Client: The target is the transcriptional regulator TetR C-terminal Firmicutes type domain-containing protein, from Hornefia. Every structure and every binding outcome discussed here is the output of a model; none has been measured.
Target sequence: MADLCRQTIFCDLASTLQDNTGYDQWVDGFRSILYYGRANRKMFFHIFFSDYRSSLMTALDEYSHNIIRKAIRRCADDSRISVSSETINFMSDFYYFVFIGVIRQDISTRFSSDPEQILAGCQVTMESSIQKSLMKFAAAGK
Starting binder: GNSEEIKEAMRMYNRIKKFAEDLQKDLKEYEKEAEDDDDDDDDEEELEDIIGFMRFMLNLLMFMLKDLKKEIRELLQ

This is the structural model for those sequences.
Amino acid sequence: MADLCRQTIFCDLASTLQDNTGYDQWVDGFRSILYYGRANRKMFFHIFFSDYRSSLMTALDEYSHNIIRKAIRRCADDSRISVSSETINFMSDFYYFVFIGVIRQDISTRFSSDPEQILAGCQVTMESSIQKSLMKFAAAGK
Amino acid sequence: GNSEEIKEAMRMYNRIKKFAEDLQKDLKEYEKEAEDDDDDDDDEEELEDIIGFMRFMLNLLMFMLKDLKKEIRELLQ
């Protein structure tokens, strides 16, 4: 059960991050991350008190930045919006800090928040913001 | 260009691969300790939790390596 559950969540996250062409599909991936933490609280606590914390966080930071950058670039390409590499990098850093901040806060409260409240807040706040921002940057020649 | 993207992806791949290899070595030691003739259920549960956590991290790292390898192959085209 635990191994199958881990494989299912892992596959869902990978599919959402790699093949996603719209913002709403990112929400499903983010939901999976939030629920995975709640299902595996003991494992997350072992991470934070282990010798592997620093190495794992570094790997996750690098990989997450890369994935978010690719998703924003794909969104621009799919929408036929042309922006500079500097714009893509800025937006990628911005959204990375938002997602990691939400996750870190959830961990610091020991997953005490309702994950659907977190998701709804993120959806409302970020609704269409990637595409709208890309369009505004493009209109400004950025 | 693609050359700088390839270099960055390869650096990330090599760092994650090194971590995964080190983790796999440690995991083998924990798995060997779990095979000892210790019948204490409390110690076994903690060790099983630790082994489970290490296997989860390794699976995640191996997925990241597979994805990065695919990215590098695509950039080389």
């Amino acid at each position: 059960m635990a191994d199958l559950c881990r494989q299912t969540i892992f596959c869902d996250l990978a599919s959402t991050l790699q093949d996603n062409t719209g913002y709403d599909q990112w929400v499903d991936g983010f939901r999976s991350i939030l629920y995975y933490g709640r299902a595996n609280r003991k494992m997350f606590f072992h991470i934070f008190f282990s010798d592997y914390r620093s190495s794992l966080m570094t790997a996750l930071d690098e990989y997450s930045h890369n994935i978010i950058r690719k998703a924003i670039r794909r969104c621009a390409d799919d929408s036929r919006i042309s922006v500079s590499s500097e714009t893509i990098n800025f937006m990628s850093d911005f959204y990375y800090f938002v997602f990691i901040g939400v996750i870190r806060q959830d961990i610091s409260t020991r997953f005490s928040s309702d994950p659907e409240q977190i998701l709804a807040g993120c959806q409302v706040t970020m609704e269409s913001s990637i595409q709208k921002s890309l369009m505004k940057f493009a209109a400004a020649g950025k | 260009g693609n050359s700088e993207e390839i270099k960055e992806a390869m650096r990330m791949y090599n760092r994650i691969k090194k971590f995964a290899e080190d983790l796999q070595k440690d995991l083998k030691e924990y798995e060997k300790e779990a095979e000892d003739d210790d019948d204490d259920d409390d110690d076994e549960e903690e060790l099983e939790d630790i082994i489970g956590f290490m296997r989860f991290m390794l699976n995640l790292l191996m997925f990241m390596l597979k994805d990065l390898k695919k990215e590098i192959r695509e950039l080389l085209q």

Client: Trial 1 makes a single substitution in helix 1 of the binder, F19L. How does it compare with the starting design, the first parent?

Consultant: The substitution is predicted to destabilize the complex, by a clear margin, so F19 stays. In the parent, F19 packs against the target's Y52, S55 and L56. The leucine variant has no reliably modelled placement, so its new contacts are unknown. Leucine is still hydrophobic but smaller and not aromatic, and a plausible inference is that it fills the space beside Y52 and L56 less well.

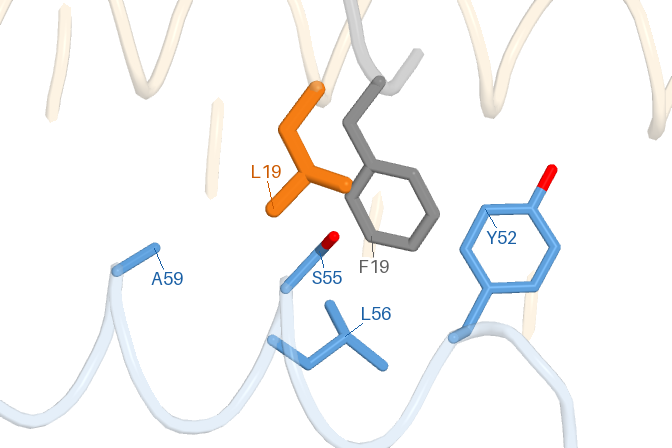
Close-up of binder substitution F19L, with the old side chain in gray, the new one in orange and the target's Y52, S55, L56 and A59 in blue. These views use one predicted model apiece and draw its polar contacts as dashes; the description keeps to bonds found in a majority of the models.

Client: Trial 2 returns to the same parent and changes three helix 2 positions together: F53E, F63I and D67E. What happens?

Consultant: Predicted affinity falls sharply, and none of the three is kept. Before the change, F53 packs on the target's M43, H46 and I47, F63 on A14, and D67 on Q18 and Y63, with hydrogen bonds to both of those last two. The variant's interface can't be modelled with confidence. F53E puts a negative charge where an aromatic ring met a largely hydrophobic patch, which may contribute, but this trial can't say which substitution does the harm.

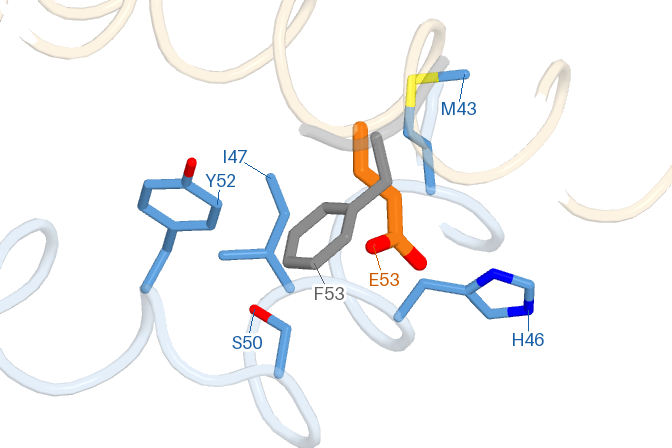
Close-up of binder substitution F53E, with the target's M43, H46, I47, S50 and Y52.

Client: Trial 3 replaces an acidic residue at the start of helix 2 with a hydrophobic one: D49M. Does the parent gain from it?

Consultant: No, D49M gives a poorer predicted binder, and the parent is unchanged. D49 forms a salt bridge with the target's K42. Methionine carries no charge, so it can't replace that pairing, and this loss is the likeliest reason for the result. What the methionine touches instead is uncertain, because the variant's own pose isn't reliable.

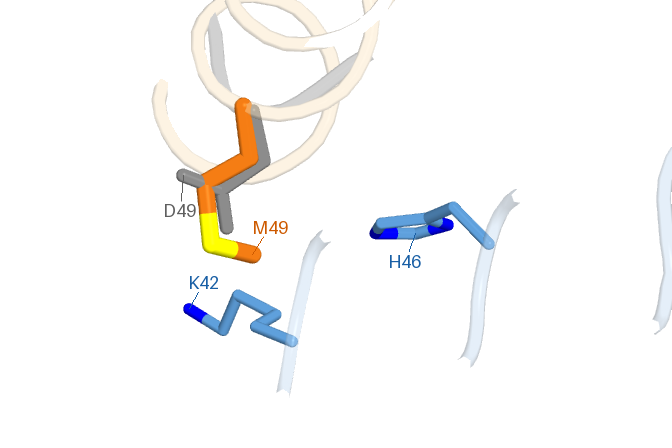
Close-up of binder substitution D49M laid onto the earlier design's pose, with the target's K42 and H46.

Client: Trial 4 comes back to position 19 with a different aliphatic residue, F19I. Is isoleucine accepted there?

Consultant: It is predicted to be damaging, again clearly so, and F19 remains in the parent. The contacts at stake are the same: Y52, S55 and L56 of the target. No dependable pose shows where isoleucine would sit. Taken with F19L, the result suggests that being hydrophobic isn't enough at this position, and that the size and aromatic character of phenylalanine matter.

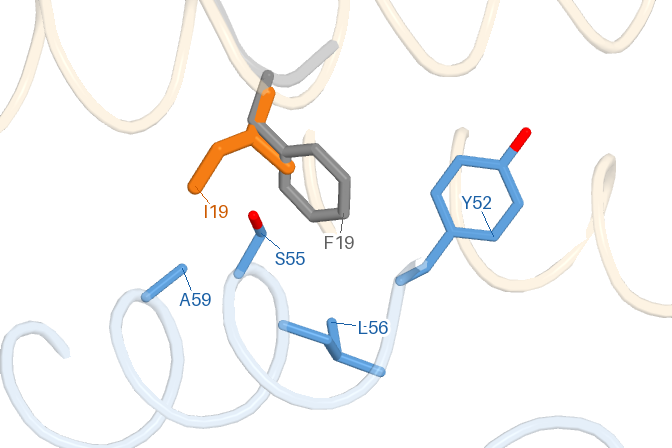
Close-up of binder substitution F19I laid onto the earlier design's pose, with the target's Y52, S55, L56 and A59.

Client: Trial 5 pairs two helix 1 substitutions, L23F and D26N. What does the pair do?

Consultant: Together they are expected to reduce affinity greatly, so both are dropped. Both parent residues meet the target's Y52: L23 packs on it, while D26 packs on it and hydrogen-bonds to it. The substitutions enlarge the hydrophobic side chain and remove the acid's charge, and either change could upset this shared contact. The pair is untested one by one, and the variant's pose is too uncertain to settle the matter.

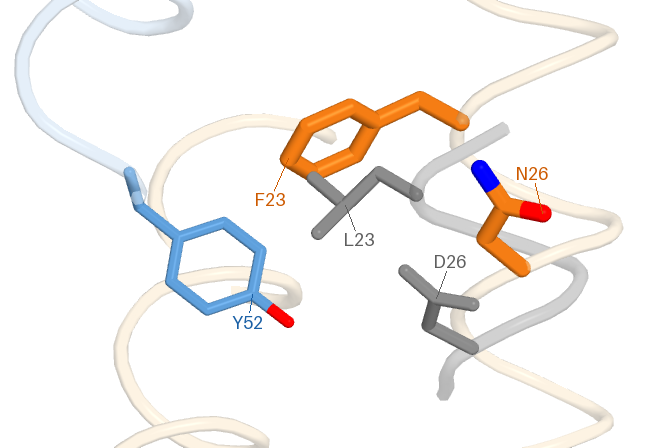
Close-up of binder substitutions L23F and D26N, with the target's Y52.

Client: Trial 6 tests D67E in helix 2 by itself. Aspartate becomes glutamate, so the charge is kept. Does that suffice?

Consultant: It doesn't. The complex is predicted to be strongly destabilized, and D67 is retained. D67 hydrogen-bonds to the target's Q18 and Y63 and packs on both. Glutamate has the same charge on a longer side chain, so the inference is that length matters here. It also means D67E alone could account for the poor result of trial 2, leaving F53E and F63I unjudged. Its new contacts can't be modelled reliably.

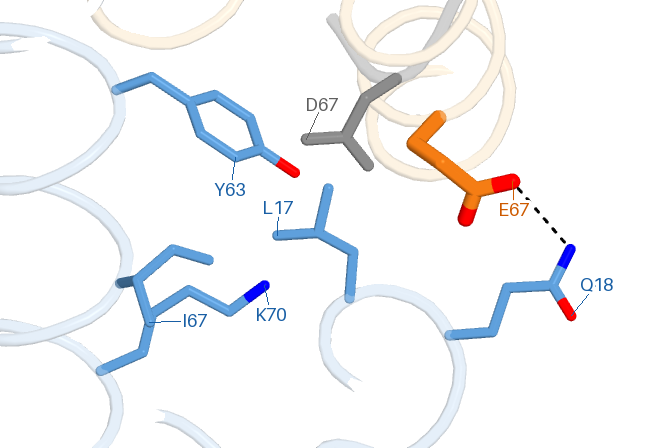
Close-up of binder substitution D67E, with the target's L17, Q18, Y63, I67 and K70.

Client: Trial 7 is a small change in helix 1, A9V. What is its effect on the parent?

Consultant: A9V is predicted to stabilize the complex by a large margin, and it is carried forward into a new parent. A9 has no steady contact with the target, and V9 comes only marginally close to N66. Elsewhere, the binder's F56 now also packs on the target's N40 and F44, and M64 on L60, while D67 no longer packs on Q18. The substitution was made alone, so the gain belongs to it, but these modest contact changes don't fully explain its size.

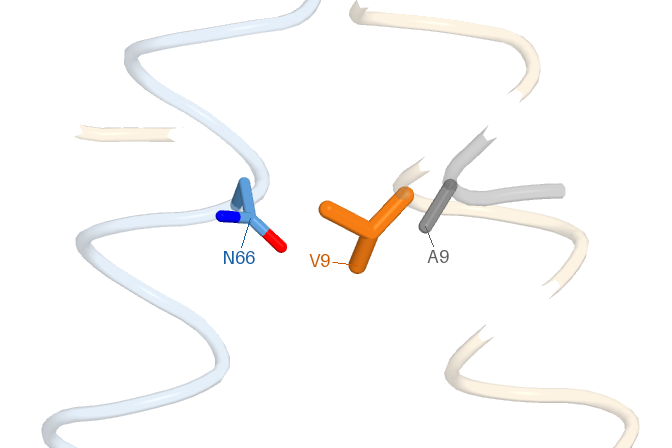
Close-up of binder substitution A9V, with the target's N66.

Client: Trial 8 builds on the A9V parent with M12S in helix 1 and L61M in helix 2. How does the pair fare?

Consultant: The pair makes a much poorer predicted binder, and neither change is adopted. M12 packs on the target's E62 and N66, whereas L61 lies only at the edge of contact with L56 and A59. Serine is smaller and more polar than methionine, so M12S probably gives up packing surface. That is an inference, since the variant has no trustworthy pose and L61M wasn't separated from it.

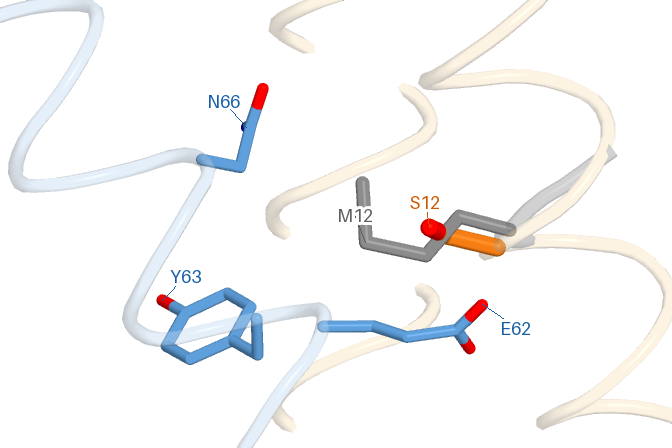
Close-up of binder substitution M12S laid onto the earlier design's pose, with the target's E62, Y63 and N66.

Client: Trial 9 tries D67N. This keeps the approximate size of the side chain but removes its charge. Is that tolerated?

Consultant: Far from it: predicted affinity drops steeply, and the aspartate stays. In the current parent, D67 packs on the target's Y63 and hydrogen-bonds to it. N67 keeps the hydrogen bond but loses the packing. F56 also gives up R6, N40 and F44 for F10, even as D49 pairs with K42 and F63 reaches L17. Glutamate kept the charge and asparagine roughly the size, yet both fail in the predictions, which suggests that this site needs both features at once.

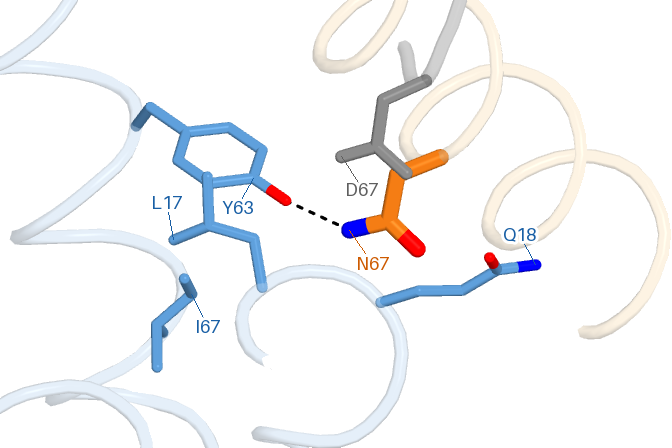
Close-up of binder substitution D67N, with the target's L17, Q18, Y63 and I67.

Client: Trial 10 combines M12I in helix 1 with L60I and M62N in helix 2. Where does that leave the parent?

Consultant: Improved: the trio is predicted to be advantageous, and all three substitutions pass into the new parent. I12 keeps the packing on the target's E62 and N66. I60 still packs on F10 and adds F44, while position 62 has no steady target contact before or after. R15 now packs on E62 as well. Isoleucine preserves hydrophobic character at both contact positions, which probably suits them, but the benefit can't be divided among the three.

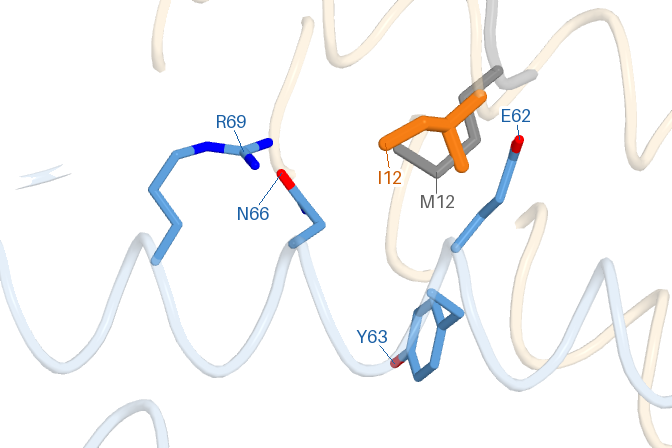
Close-up of binder substitution M12I, with the target's E62, Y63, N66 and R69.

Client: Trial 11 changes E5S and R15F in helix 1 and D67G in helix 2. Does this set help?

Consultant: The set is predicted to be damaging, to a clear degree, and the parent stands. E5 loses its salt bridge with the target's R73, and S5 hardly reaches that residue. R15 gives up its salt bridge and packing with E62, and F15 packs on T58 and A59 instead. G67 has no steady contact, so the link to Y63 is gone. The binder's E8 also ends up near E62, which carries the same charge. Losing D67 is a likely contributor, given the single substitutions there, but the shares of the three are unknown.

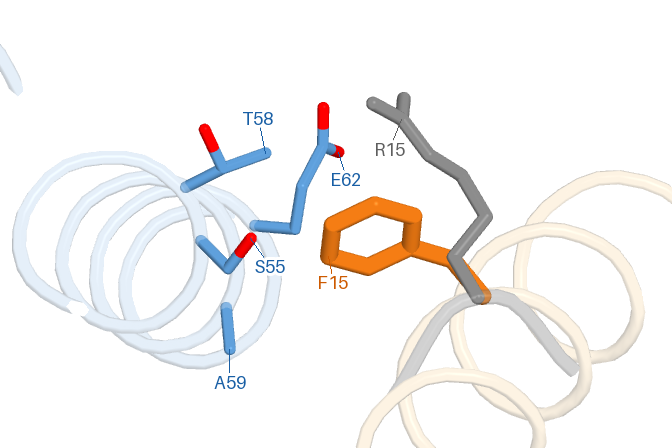
Close-up of binder substitution R15F, with the target's S55, T58, A59 and E62.

Client: Trial 12 brings F19N and L23Y in helix 1 together with D67I in helix 2. What is the outcome?

Consultant: Binding is predicted to weaken severely, so nothing is carried over. The parent residues cover the target's Y52, S55 and L56 through F19, Y52 through L23, and Y63 through D67. The set swaps an aromatic residue for a polar one, an aliphatic one for a larger aromatic with a hydroxyl, and an acid for a hydrocarbon side chain. Such mismatches plausibly add up, but the variant can't be placed with confidence, and no single culprit emerges.

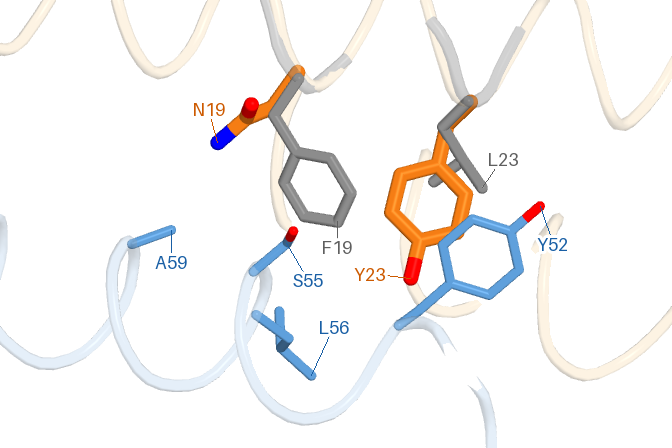
Close-up of binder substitutions F19N and L23Y laid onto the earlier design's pose, with the target's Y52, S55, L56 and A59.

Client: Trial 13 isolates one helix 2 substitution, F56L. Can leucine stand in for this phenylalanine?

Consultant: Not according to the predictions, which make F56L a clearly poorer binder; F56 is kept. The phenylalanine packs on the target's Y36, N40, M43, F44 and I47. Leucine holds on to M43 and picks up R6 but loses the rest. Its smaller, non-aromatic side chain probably can't span the same surface, and because this is a single substitution, the loss can be assigned to it.

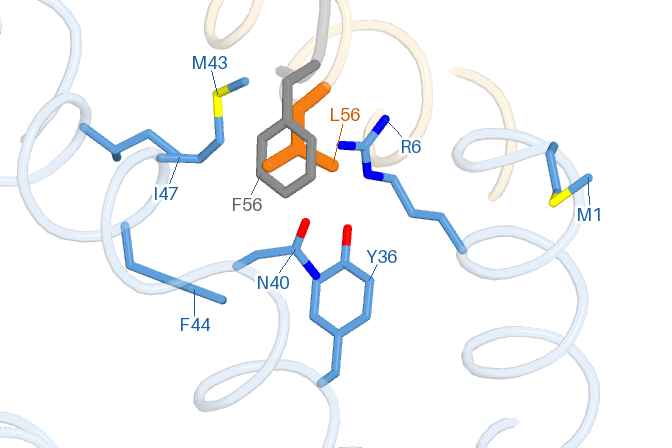
Close-up of binder substitution F56L, with the target's M1, R6, Y36, N40, M43, F44 and I47.

Client: Trial 14 makes two helix 2 substitutions, F53T and K70R. How does this pair compare with the parent?

Consultant: The pair is expected to enhance affinity, and both substitutions are adopted. F53 packs on the target's H46, I47 and S50; the smaller T53 packs on M43, H46 and I47. The binder's K70 has no steady contact, and R70 comes near the target's own K70, a like charge that should offer no attraction. The contacts therefore don't explain the gain, and the trial doesn't show which substitution brings it. It does show that phenylalanine isn't essential at position 53.

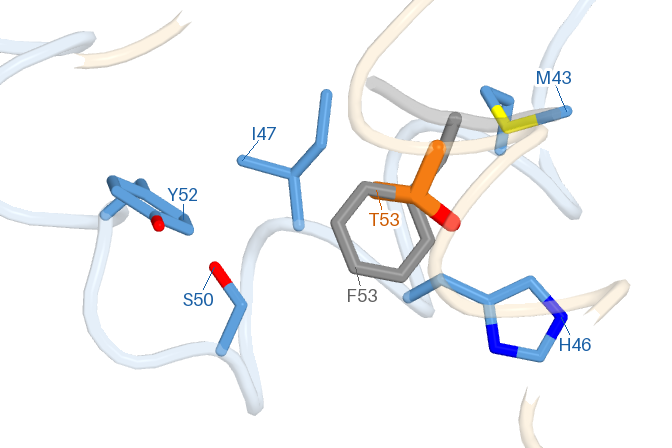
Close-up of binder substitution F53T, with the target's M43, H46, I47, S50 and Y52.

Client: Trial 15 combines L23F in helix 1 with I60Q in helix 2. What does the new parent make of them?

Consultant: Both are rejected, because the complex is predicted to be destabilized heavily. F23 still packs on the target's Y52, as L23 does. I60 packs on F44, but Q60 only skirts I9. The whole pose shifts, and F56 loses N40, F44 and I47. A polar glutamine is a poor match for the aromatic F44, which may be part of the cause, though L23F is not cleared by this trial.

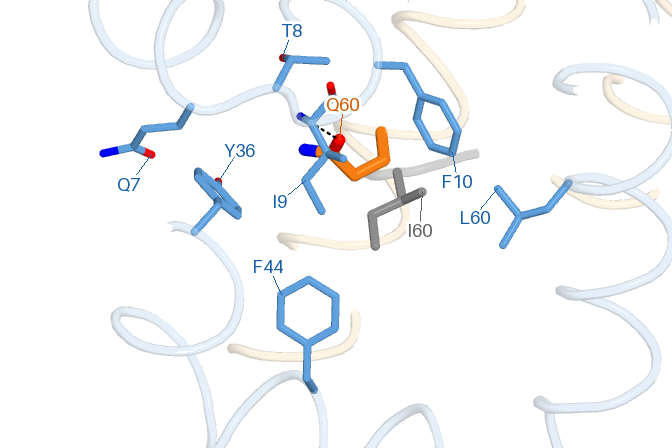
Close-up of binder substitution I60Q, with the target's Q7, T8, I9, F10, Y36, F44 and L60.

Client: Trial 16 changes L23K in helix 1, plus L61M and E71R in helix 2. Is the set accepted?

Consultant: It is predicted to be very damaging, and the parent keeps all three original residues. K23 leaves the target's Y52 and only just approaches S55. M61 remains a marginal neighbor of S55, L56 and A59. R71 keeps a hydrogen bond to N66, but its like charge now faces the target's K70, where E71 made a salt bridge. That reversal is a reasonable suspect. E8 gains a hydrogen bond to N66, but E5 loses its salt bridge with R73, and F19 trades Y52 and L56 for T58. The separate effects remain unresolved.

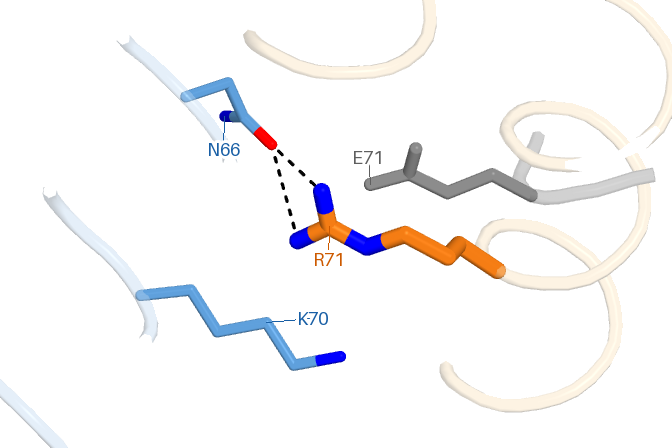
Close-up of binder substitution E71R, with the target's N66 and K70.

Client: Trial 17 applies E5D in helix 1 with I60V and K66E in helix 2. These include two conservative changes. What do they do?

Consultant: Predicted affinity falls plainly, so the parent is retained. D5 keeps the salt bridge with the target's R73 but not the packing on it. V60 packs on F10 rather than F44, and position 66 touches nothing steadily in either version. F56 loses N40 and F44, although D49 pairs with K42. Valine is smaller than isoleucine, which may explain the lost hold on F44, but the three effects aren't separated.

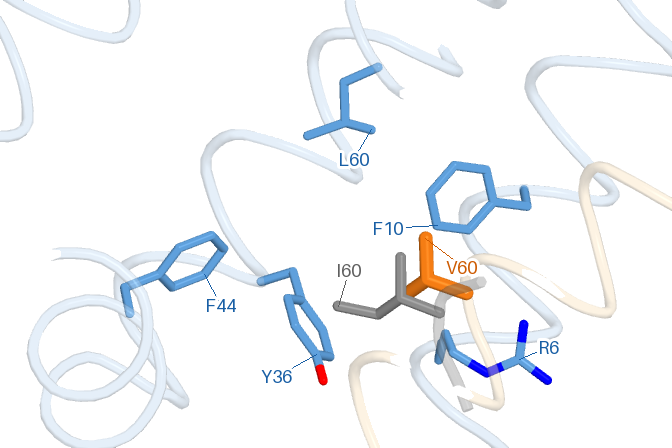
Close-up of binder substitution I60V, with the target's R6, F10, Y36, F44 and L60.

Client: Trial 18 changes charge at two helix 1 positions, E5I and R15E. Does the balance shift?

Consultant: Hardly at all: the pair is predicted to be tolerated, with affinity about the same, and the parent isn't replaced. I5 gives up the salt bridge with the target's R73 but still packs on it. R15 has a salt bridge with E62, whereas E15 places a like charge nearby. Losing both pairings would be expected to cost something, and the contacts don't show what makes up for it. Opposing effects could be hidden in the pair.

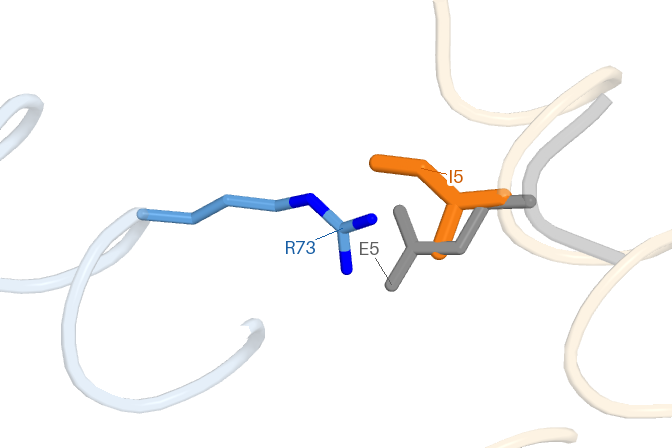
Close-up of binder substitution E5I, with the target's R73.

Client: Trial 19 takes E8K in helix 1 with G52V and N59G in helix 2. What is the prediction?

Consultant: Essentially no change in affinity, so the parent stays as it is. E8 forms a salt bridge with the target's R69. K8 has a like charge near R69 but hydrogen-bonds to N89, which may offset the loss. V52 packs on M43, where G52 made only a glancing approach, and position 59 has no steady contact either way. Whether each substitution is neutral alone remains open.

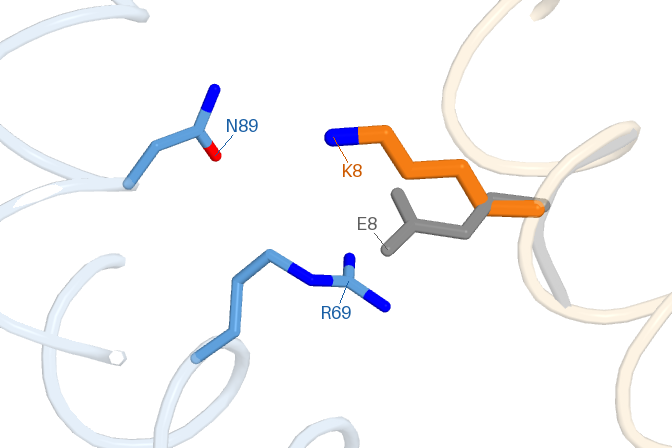
Close-up of binder substitution E8K, with the target's R69 and N89.

Client: That was the last trial. Which design is the overall best?

Consultant: It is the parent set in trial 14, carrying A9V, M12I, F53T, L60I, M62N and K70R. It is predicted to bind far better than the starting design.
Final binder: GNSEEIKEVMRIYNRIKKFAEDLQKDLKEYEKEAEDDDDDDDDEEELEDIIGTMRFMLNILNFMLKDLKREIRELLQ

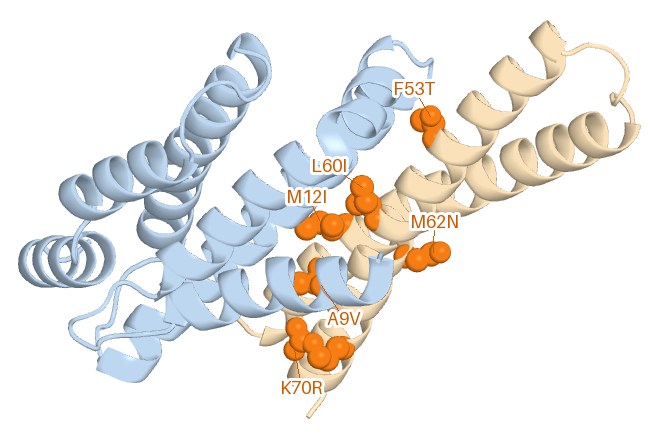
The whole final complex, with the target in pale blue, the binder in pale orange and the side chains that differ from the start as orange spheres.

Client: What does this target want from a binder, then?

Consultant: The predictions favor two helices that present hydrophobic side chains, with a few well-placed charges around them.

On helix 1, keep phenylalanine at 19 against the target's Y52, S55 and L56; leucine and isoleucine each do worse alone. Leucine at 23 is the safe choice beside Y52, since phenylalanine, tyrosine and lysine appear only in losing combinations. Isoleucine at 12 suits the surface by E62 and N66, though it arrived with other changes. Valine at 9 has the clearest individual benefit, despite little direct contact.

On helix 2, position 56 wants phenylalanine for the patch from Y36 to I47. Position 60 favors isoleucine near F10 and F44; glutamine and valine both sit in losing sets. Threonine is acceptable at 53, at least alongside K70R.

Aspartate at 67 is the most exacting polar position. It meets Y63, and neither glutamate nor asparagine replaces it. Glutamate at 71 suits the target's K70, and reversing that charge is risky, though it was never tested alone. D49 helped in the starting design, opposite K42. The charges at 5, 8 and 15 look more negotiable, because some combined changes there leave the prediction level.

Avoid trimming the aromatic residues at 19 and 56, putting polar groups against F44, or altering D67.